Point mutations in a minibinder against a Flavobacterium sensor histidine kinase

A tyrosine on a face of β-strands, surrounded by lysines and acidic residues, marked the site of an 87-residue minibinder on its target, a sensor histidine kinase from Flavobacterium. All structures were computed models, and all binding outcomes were predicted from them rather than measured.

Target sequence: MSHELVPPLLVKFGLQFALRDLCENNTNSIIQFEFYSTLEKNQRYNAEFETKIFFIVSELLNNVMKHSKASKSKLLLEEIDGKLHITIEDNGIGFNLKNISISNGFGITQIRARIKNMKGDLKIKSKIGQGTIIYIKIDDCK

Starting binder sequence: QLPEDFELDHAGFMHAMRRFAWEEPDDEDTTDLLPAMKQLLNATPGAISRRQIMAQLEAFRLSKGGESETVNRKVARMAEIFAEVAQ

Backbone model:
Amino acid sequence: MSHELVPPLLVKFGLQFALRDLCENNTNSIIQFEFYSTLEKNQRYNAEFETKIFFIVSELLNNVMKHSKASKSKLLLEEIDGKLHITIEDNGIGFNLKNISISNGFGITQIRARIKNMKGDLKIKSKIGQGTIIYIKIDDCK
Amino acid sequence: QLPEDFELDHAGFMHAMRRFAWEEPDDEDTTDLLPAMKQLLNATPGAISRRQIMAQLEAFRLSKGGESETVNRKVARMAEIFAEVAQ
């Protein structure tokens, strides 16, 4: 399974449906994941792009679950001027971005590289005690 | 025309925050401005009013002493973005 198991819902119904389902399935008595989207209802991208985005977001949500101690996290999808924007925020403990060991533990270095390979950019806003916000902008959404 | 009353749902609020995040350069004195606005977002279960937004921005401005040109400009710019998004 070198490509990880691509969810059938992603293939059949697209990125929005798959990410909404992911948020619903990760919600439990400890943490609530809320999903918002301003994309057109039936908006699709090519399959490779949707797959890359799905697994990047899946890994970021997993980081929220494992490391944030958050009780709430919000995900927003937007397409602005032909670019895909993804916002993920949580109300957890936050972290100091200058601590490279913590950043590597969250997989941020690898995720930033994957996003850069998609001609995108990533910004993280976090302080200890104030939770985390991650902004992703992908310039070449197909 | 004064944008005296508006409300934003959570998606609109997050949209305004994202716009600010990409528009404004990072700055040491305001690294916690977006976190401060996120606190309001997470504390408010429904739509967020202009009054609540402006109160949170003013509280942030005063927490930095109220005299910083950089802080005051960025707070003002964020207020403008919220108002523009609400229109």
């Amino acid at each position: 399974m070198s490509h990880e198991l691509v969810p059938p819902l992603l293939v059949k119904f697209g990125l929005q449906f798959a990410l909404r389902d992911l948020c619903e399935n990760n919600t439990n008595s400890i943490i609530q994941f809320e999903f918002y989207s301003t994309l057109e209802k039936n908006q699709r991208y090519n399959a490779e792009f949707e797959t890359k985005i799905f697994f990047i977001v899946s890994e970021l949500l997993n980081n929220v679950m494992k490391h944030s101690k958050a009780s709430k996290s919000k995900l927003l999808l937007e397409e602005i001027d032909g670019k895909l924007h993804i916002t993920i925020e949580d109300n957890g403990i936050g972290f100091n971005l200058k601590n490279i060991s913590i950043s590597n533990g969250f997989g941020i270095t690898q995720i930033r590289a994957r996003i850069k390979n998609m001609k995108g950019d990533l910004k993280i806003k976090s302080k200890i005690g104030q939770g985390t916000i991650i902004y992703i902008k992908i310039d070449d959404c197909k | 025309q004064l944008p005296e009353d508006f409300e934003l749902d959570h998606a609109g609020f997050m949209h305004a925050m994202r716009r600010f995040a990409w528009e404004e350069p990072d700055d040491e004195d305001t690294t916690d401005l977006l976190p401060a606005m996120k606190q309001l977002l997470n504390a408010t279960p429904g739509a967020i009013s202009r009054r609540q937004i402006m109160a949170q921005l003013e509280a942030f401005r005063l927490s930095k002493g109220g005299e910083s040109e950089t802080v005051n400009r960025k707070v003002a710019r964020m207020a403008e973005i919220f108002a523009e998004v609400a229109q």

The tyrosine, target Y135, was covered by R18, A21 and W22 of binder helix 1. Helix 2 ran from target K125, K127 and Q130 toward E89 and K74. Each design was made from and compared with the best one so far, called the reference, initially the starting binder.

H15→K in binder helix 1 was expected to lower affinity sharply. The histidine had rested against target E78 and hydrogen-bonded to it. Lysine might have paired with that carboxylate, but the complex could no longer be modeled reliably, leaving the cause unclear.

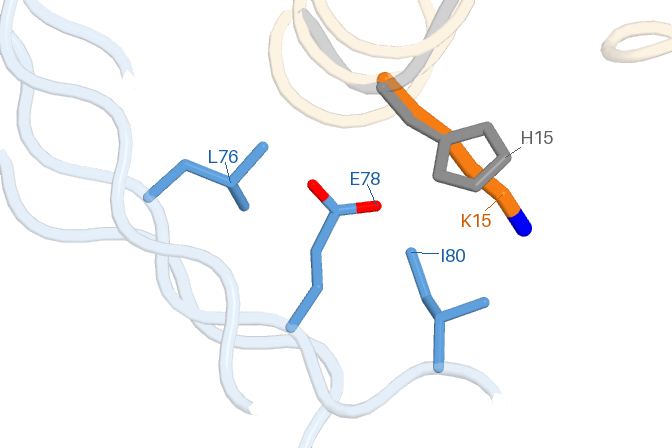
Binder H15→K, with the old side chain in gray, the new one in orange, and target L76, E78 and I80 in blue. Dashes in these pictures mark polar contacts in a single prediction; the text goes by what most predictions agree on, which may be fewer bonds.

The A21→R variant, also in helix 1, was predicted to bind far more weakly. Alanine had lain against target Y135 while its backbone hydrogen-bonded to K123. No dependable binding mode emerged with arginine, perhaps because this close approach left little room for a long side chain.

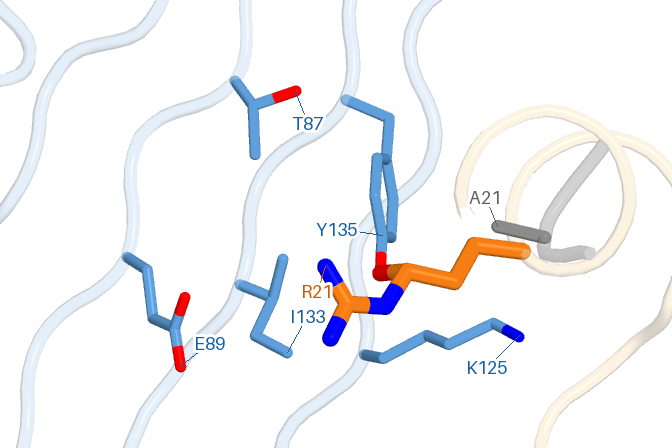
Binder A21→R near target K125, I133 and Y135.

The N42→K variant, in helix 2, performed far worse than the reference in the prediction. Asparagine had hydrogen-bonded to target E89, whereas the lysine design could not be placed with confidence. Repulsion from nearby target K74 was one possible cause.

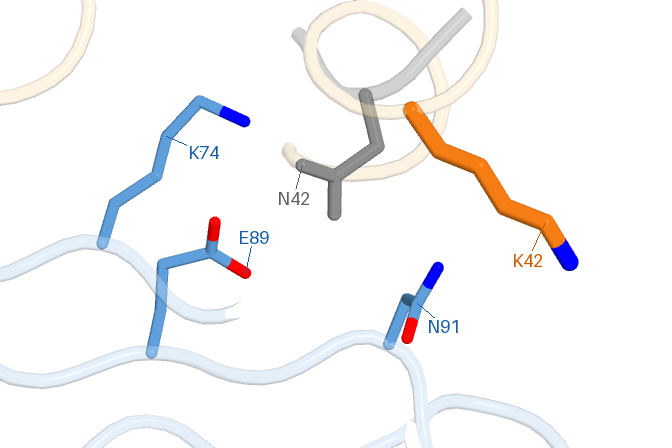
Binder N42→K near target K74, E89 and N91.

D32→I in helix 2 gave a binder predicted to be on par with the reference, and was not retained. Isoleucine still touched target K127 but gave up the salt bridge to it. New hydrogen bonds, from the binder E24 backbone to target K123 and from binder Q39 to target Q130, may have compensated.

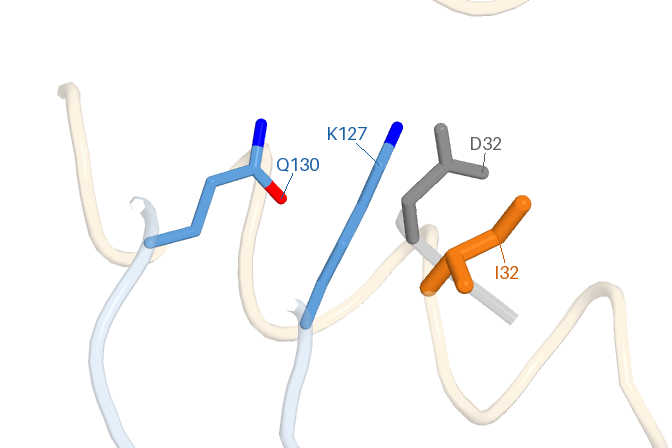
Binder D32→I beside target K127 and Q130.

A36→D in helix 2 was expected to raise affinity greatly, and this design became the reference. Alanine had made no consistent contact, whereas aspartate formed a salt bridge with target K127 and a hydrogen bond with Q130. Binder P35 shifted from target Q130 toward S126 and K127, and binder K38 gained a salt bridge with target E89. The gain probably came from putting a carboxylate at an unused position within reach of both a positive charge and an amide donor.

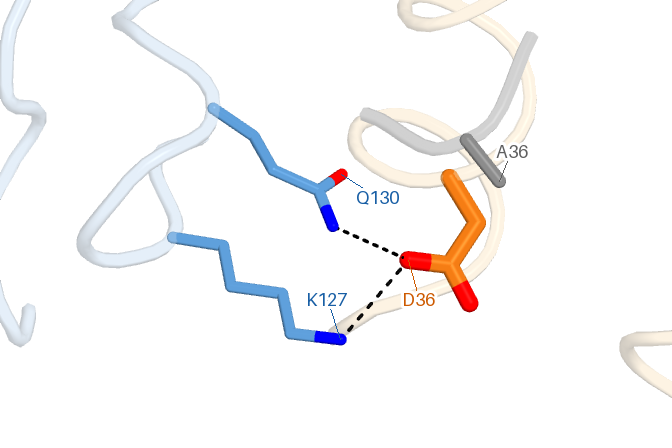
Binder A36→D beside target K127 and Q130.

All told, the L41→P variant was predicted to bind much more weakly. Leucine had leaned on target K74 and E89, but proline made no lasting contact and the binder shifted. Despite some new contacts elsewhere, binder D32 lost its salt bridge to target K127, and binder L34 and P35 left target K125. Proline, which lacks a backbone amide hydrogen, may have distorted this part of helix 2.

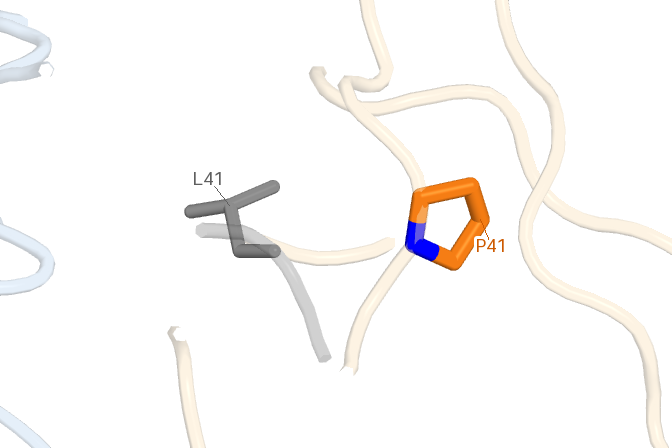
Binder L41→P, with the old binder superimposed on the new pose.

In the models, the D36→G variant performed worse than the reference. Glycine only grazed target Q130, losing aspartate's hydrogen bond there and its salt bridge with K127. New hydrogen bonds from binder N42 to target K74 and E89 apparently did not make up the difference. This supported a role for the carboxylate, although glycine may also have loosened the helix.

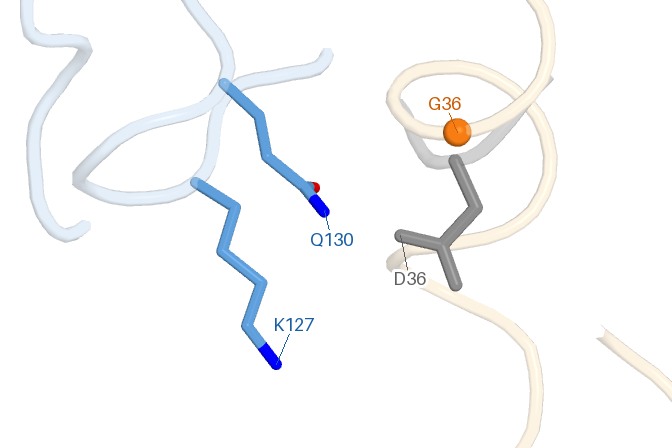
Binder D36→G beside target K127 and Q130.

W22→D in helix 1 was computed to bind about as well as the reference, which kept its tryptophan. The indole had spread across target D121, L122, K123, Y135, I136 and K137. Aspartate replaced all this with a salt bridge to K137, suggesting that a well-placed charge could stand in for broad packing on this largely polar patch.

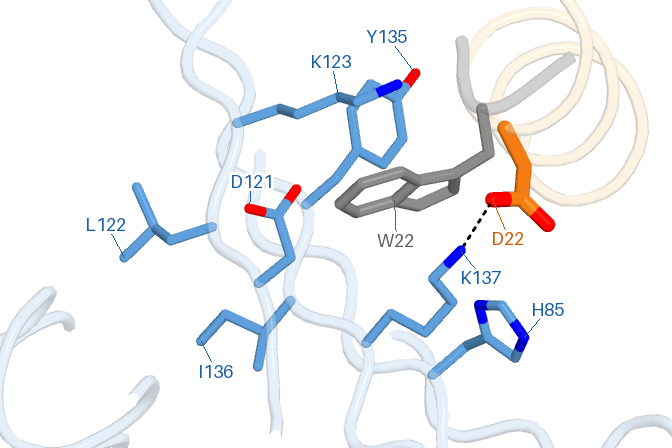
Binder W22→D near target K123, Y135 and K137.

W22→E was expected to lower affinity. Like aspartate, glutamate exchanged the indole's packing for a salt bridge with target K137, so the contacts did not explain the difference between them. The longer, more flexible side chain may have been costlier to hold in place.

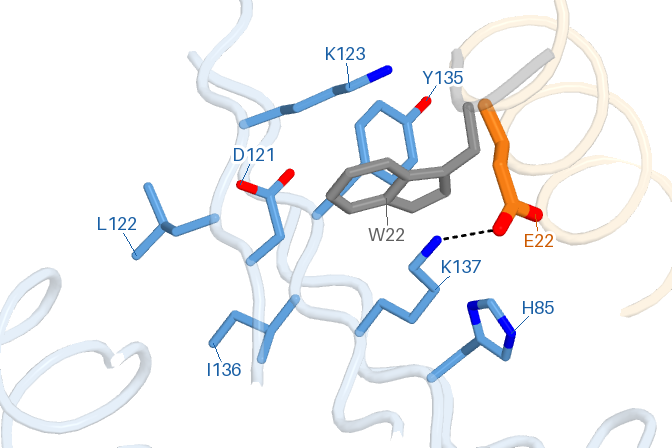
Binder W22→E near target K123, Y135 and K137.

The N42→M variant was predicted to bind more strongly and became the reference, with D36 carried forward. Asparagine had by then touched only target N91, while methionine reached K72, K74, E89, D90 and N91. Binder H10 also gained a hydrogen bond to target K74. A flexible, neutral side chain could plausibly lie along the hydrocarbon portions of these residues without the repulsion that lysine may have met.

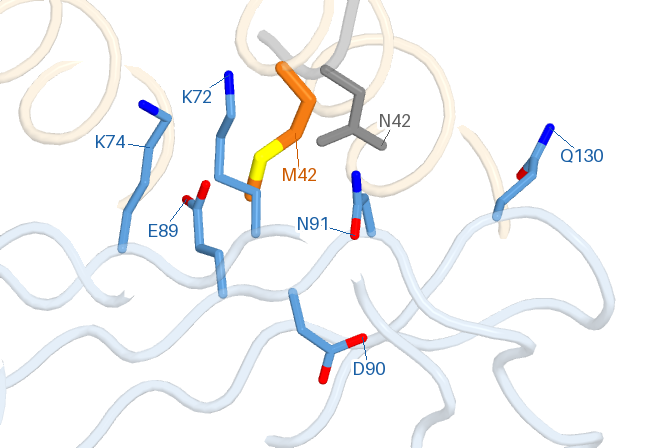
Binder N42→M among target K72, K74, E89, D90 and N91.

The W22→N variant fared far worse than the reference in predicted binding. Asparagine merely brushed target H85 and K123, and binder P35 and K38 lost some packing in helix 2. Having neither tryptophan's broad surface nor the acids' salt bridge to target K137, it probably offered little to hold this end of helix 1.

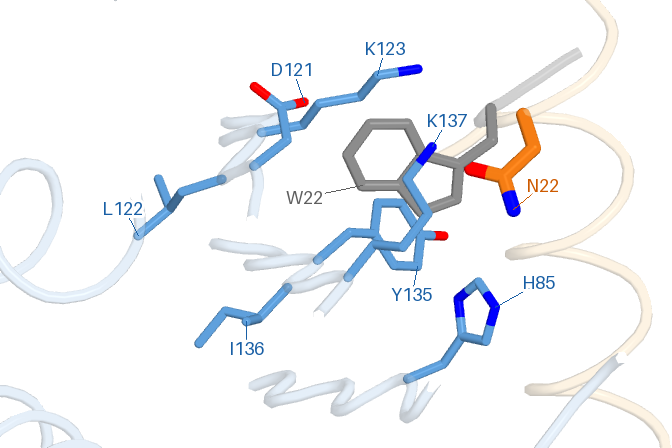
Binder W22→N near target H85, K123, Y135 and K137.

K38→F in helix 2 yielded a much poorer binder by prediction. Lysine had lain against target E89, G131 and I133 and hydrogen-bonded to the backbone of D90 and Q130. Phenylalanine contacted E89, D90, N91 and I133 but could donate no such bonds, the likeliest reason for the loss. Binder M42 also lost contact with target E89 and D90.

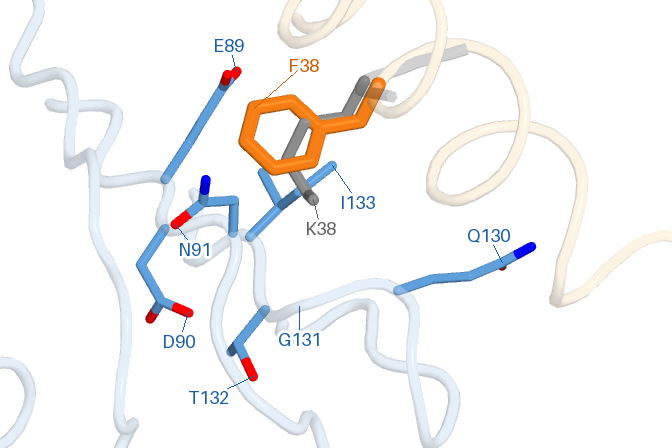
Binder K38→F among target E89, D90, N91, Q130 and I133.

L34→F in helix 2 was expected to reduce affinity severely. The ring kept leucine's contact with target K125 and added Y135. However, binder R18 lost its packing against target E78, binder P35 left target K125, and binder Q39 lost its hydrogen bond to target Q130, so the new contact may have come at the expense of others.

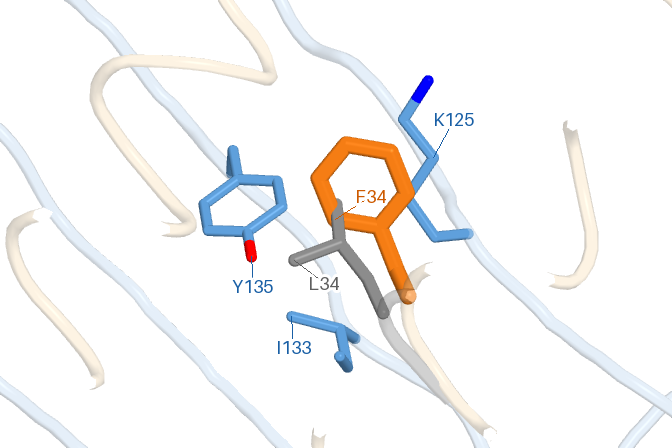
Binder L34→F near target K125, I133 and Y135.

Overall, the L34→Y variant was predicted to bind much like the reference, and leucine stayed. Tyrosine also kept target K125 and added Y135, while binder P35 and K38 lost some packing. Ring size alone therefore could not account for the phenylalanine result. The hydroxyl may have suited the polar surroundings, but the contacts showed no clear reason.

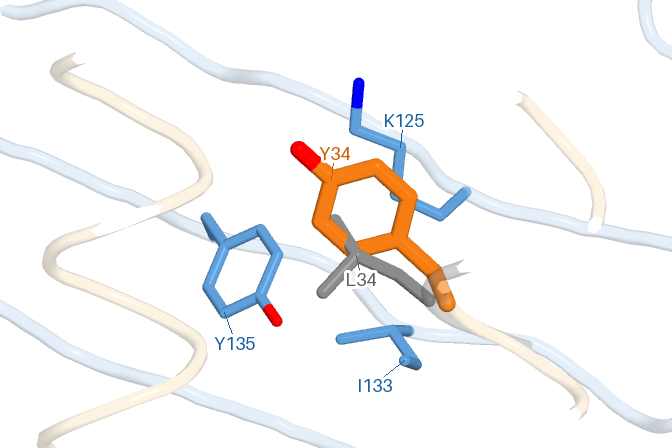
Binder L34→Y near target K125, I133 and Y135.

The R18→Y variant, in helix 1, was computed to perform worse than the reference. Tyrosine preserved arginine's packing against target H85 and Y135 and added a hydrogen bond to H85, but lost both the contact and the salt bridge with E78. The charge pair appeared to be worth more than the new bond.

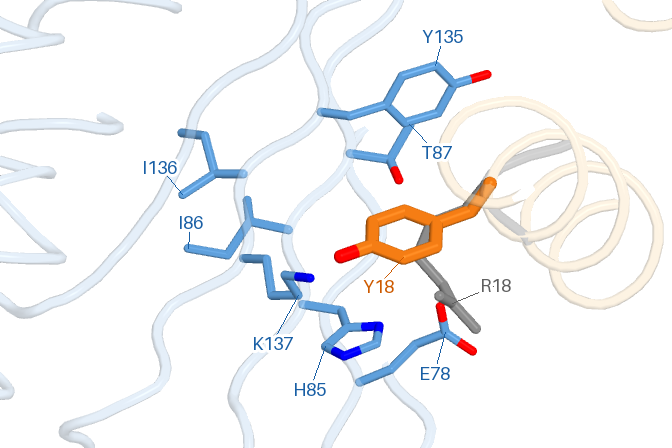
Binder R18→Y near target E78, H85 and Y135.

P35→M in helix 2 gave a better predicted binder, which became the reference. Methionine kept proline's contacts with target K125, S126 and Q130 and extended to G131, T132 and I133. This wider coverage probably outweighed the withdrawal of binder K38 from target G131 and of binder Q39 from target Q130.

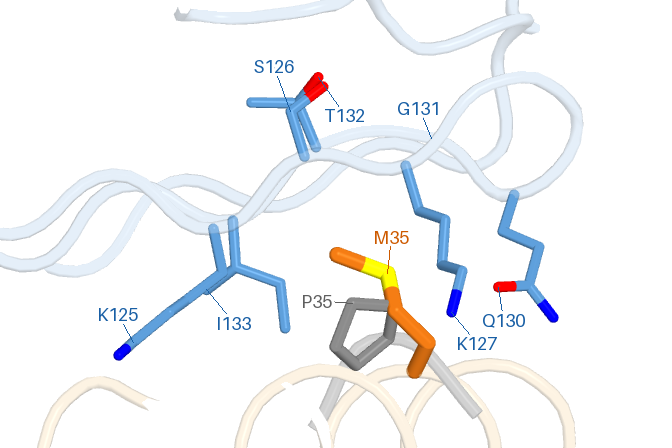
Binder P35→M along target K125, S126, Q130, G131, T132 and I133.

This design, combining P35→M, A36→D and N42→M, was the best overall. Its interface was modeled with confidence, and its predicted binding far exceeded that of the starting binder. D36 was no longer among its steady contacts, leaving that residue's final role uncertain.

Final binder sequence: QLPEDFELDHAGFMHAMRRFAWEEPDDEDTTDLLMDMKQLLMATPGAISRRQIMAQLEAFRLSKGGESETVNRKVARMAEIFAEVAQ

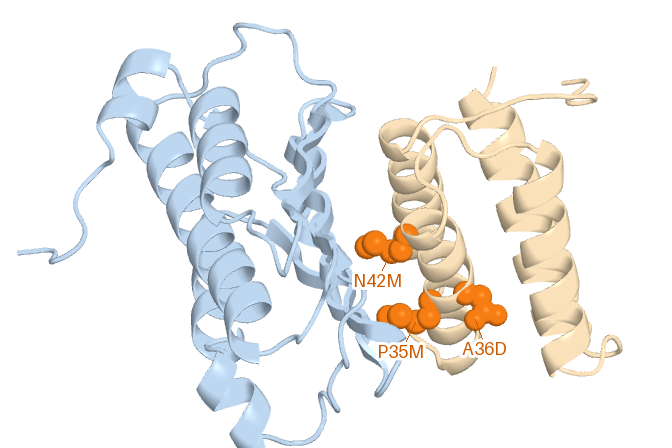
The final complex, with the target in pale blue, the binder in pale orange and side chains that differ from the start as orange spheres.

On binder helix 2, the predictions favored flexible, neutral methionines at 35 and 42, an aspartate at 36 near target K127 and Q130, and a lysine at 38 to hydrogen-bond with the target backbone. Position 34 accepted leucine or tyrosine, and 32 accepted aspartate or isoleucine. On helix 1, they favored histidine at 15 and arginine at 18 facing target E78, a small residue at 21 against target Y135, and either tryptophan or aspartate at 22 by target K137. They disfavored, in the binder, lysine at 15 or 42, tyrosine at 18, arginine at 21, glutamate or asparagine at 22, phenylalanine at 34 or 38, glycine at 36, and proline in place of leucine at 41.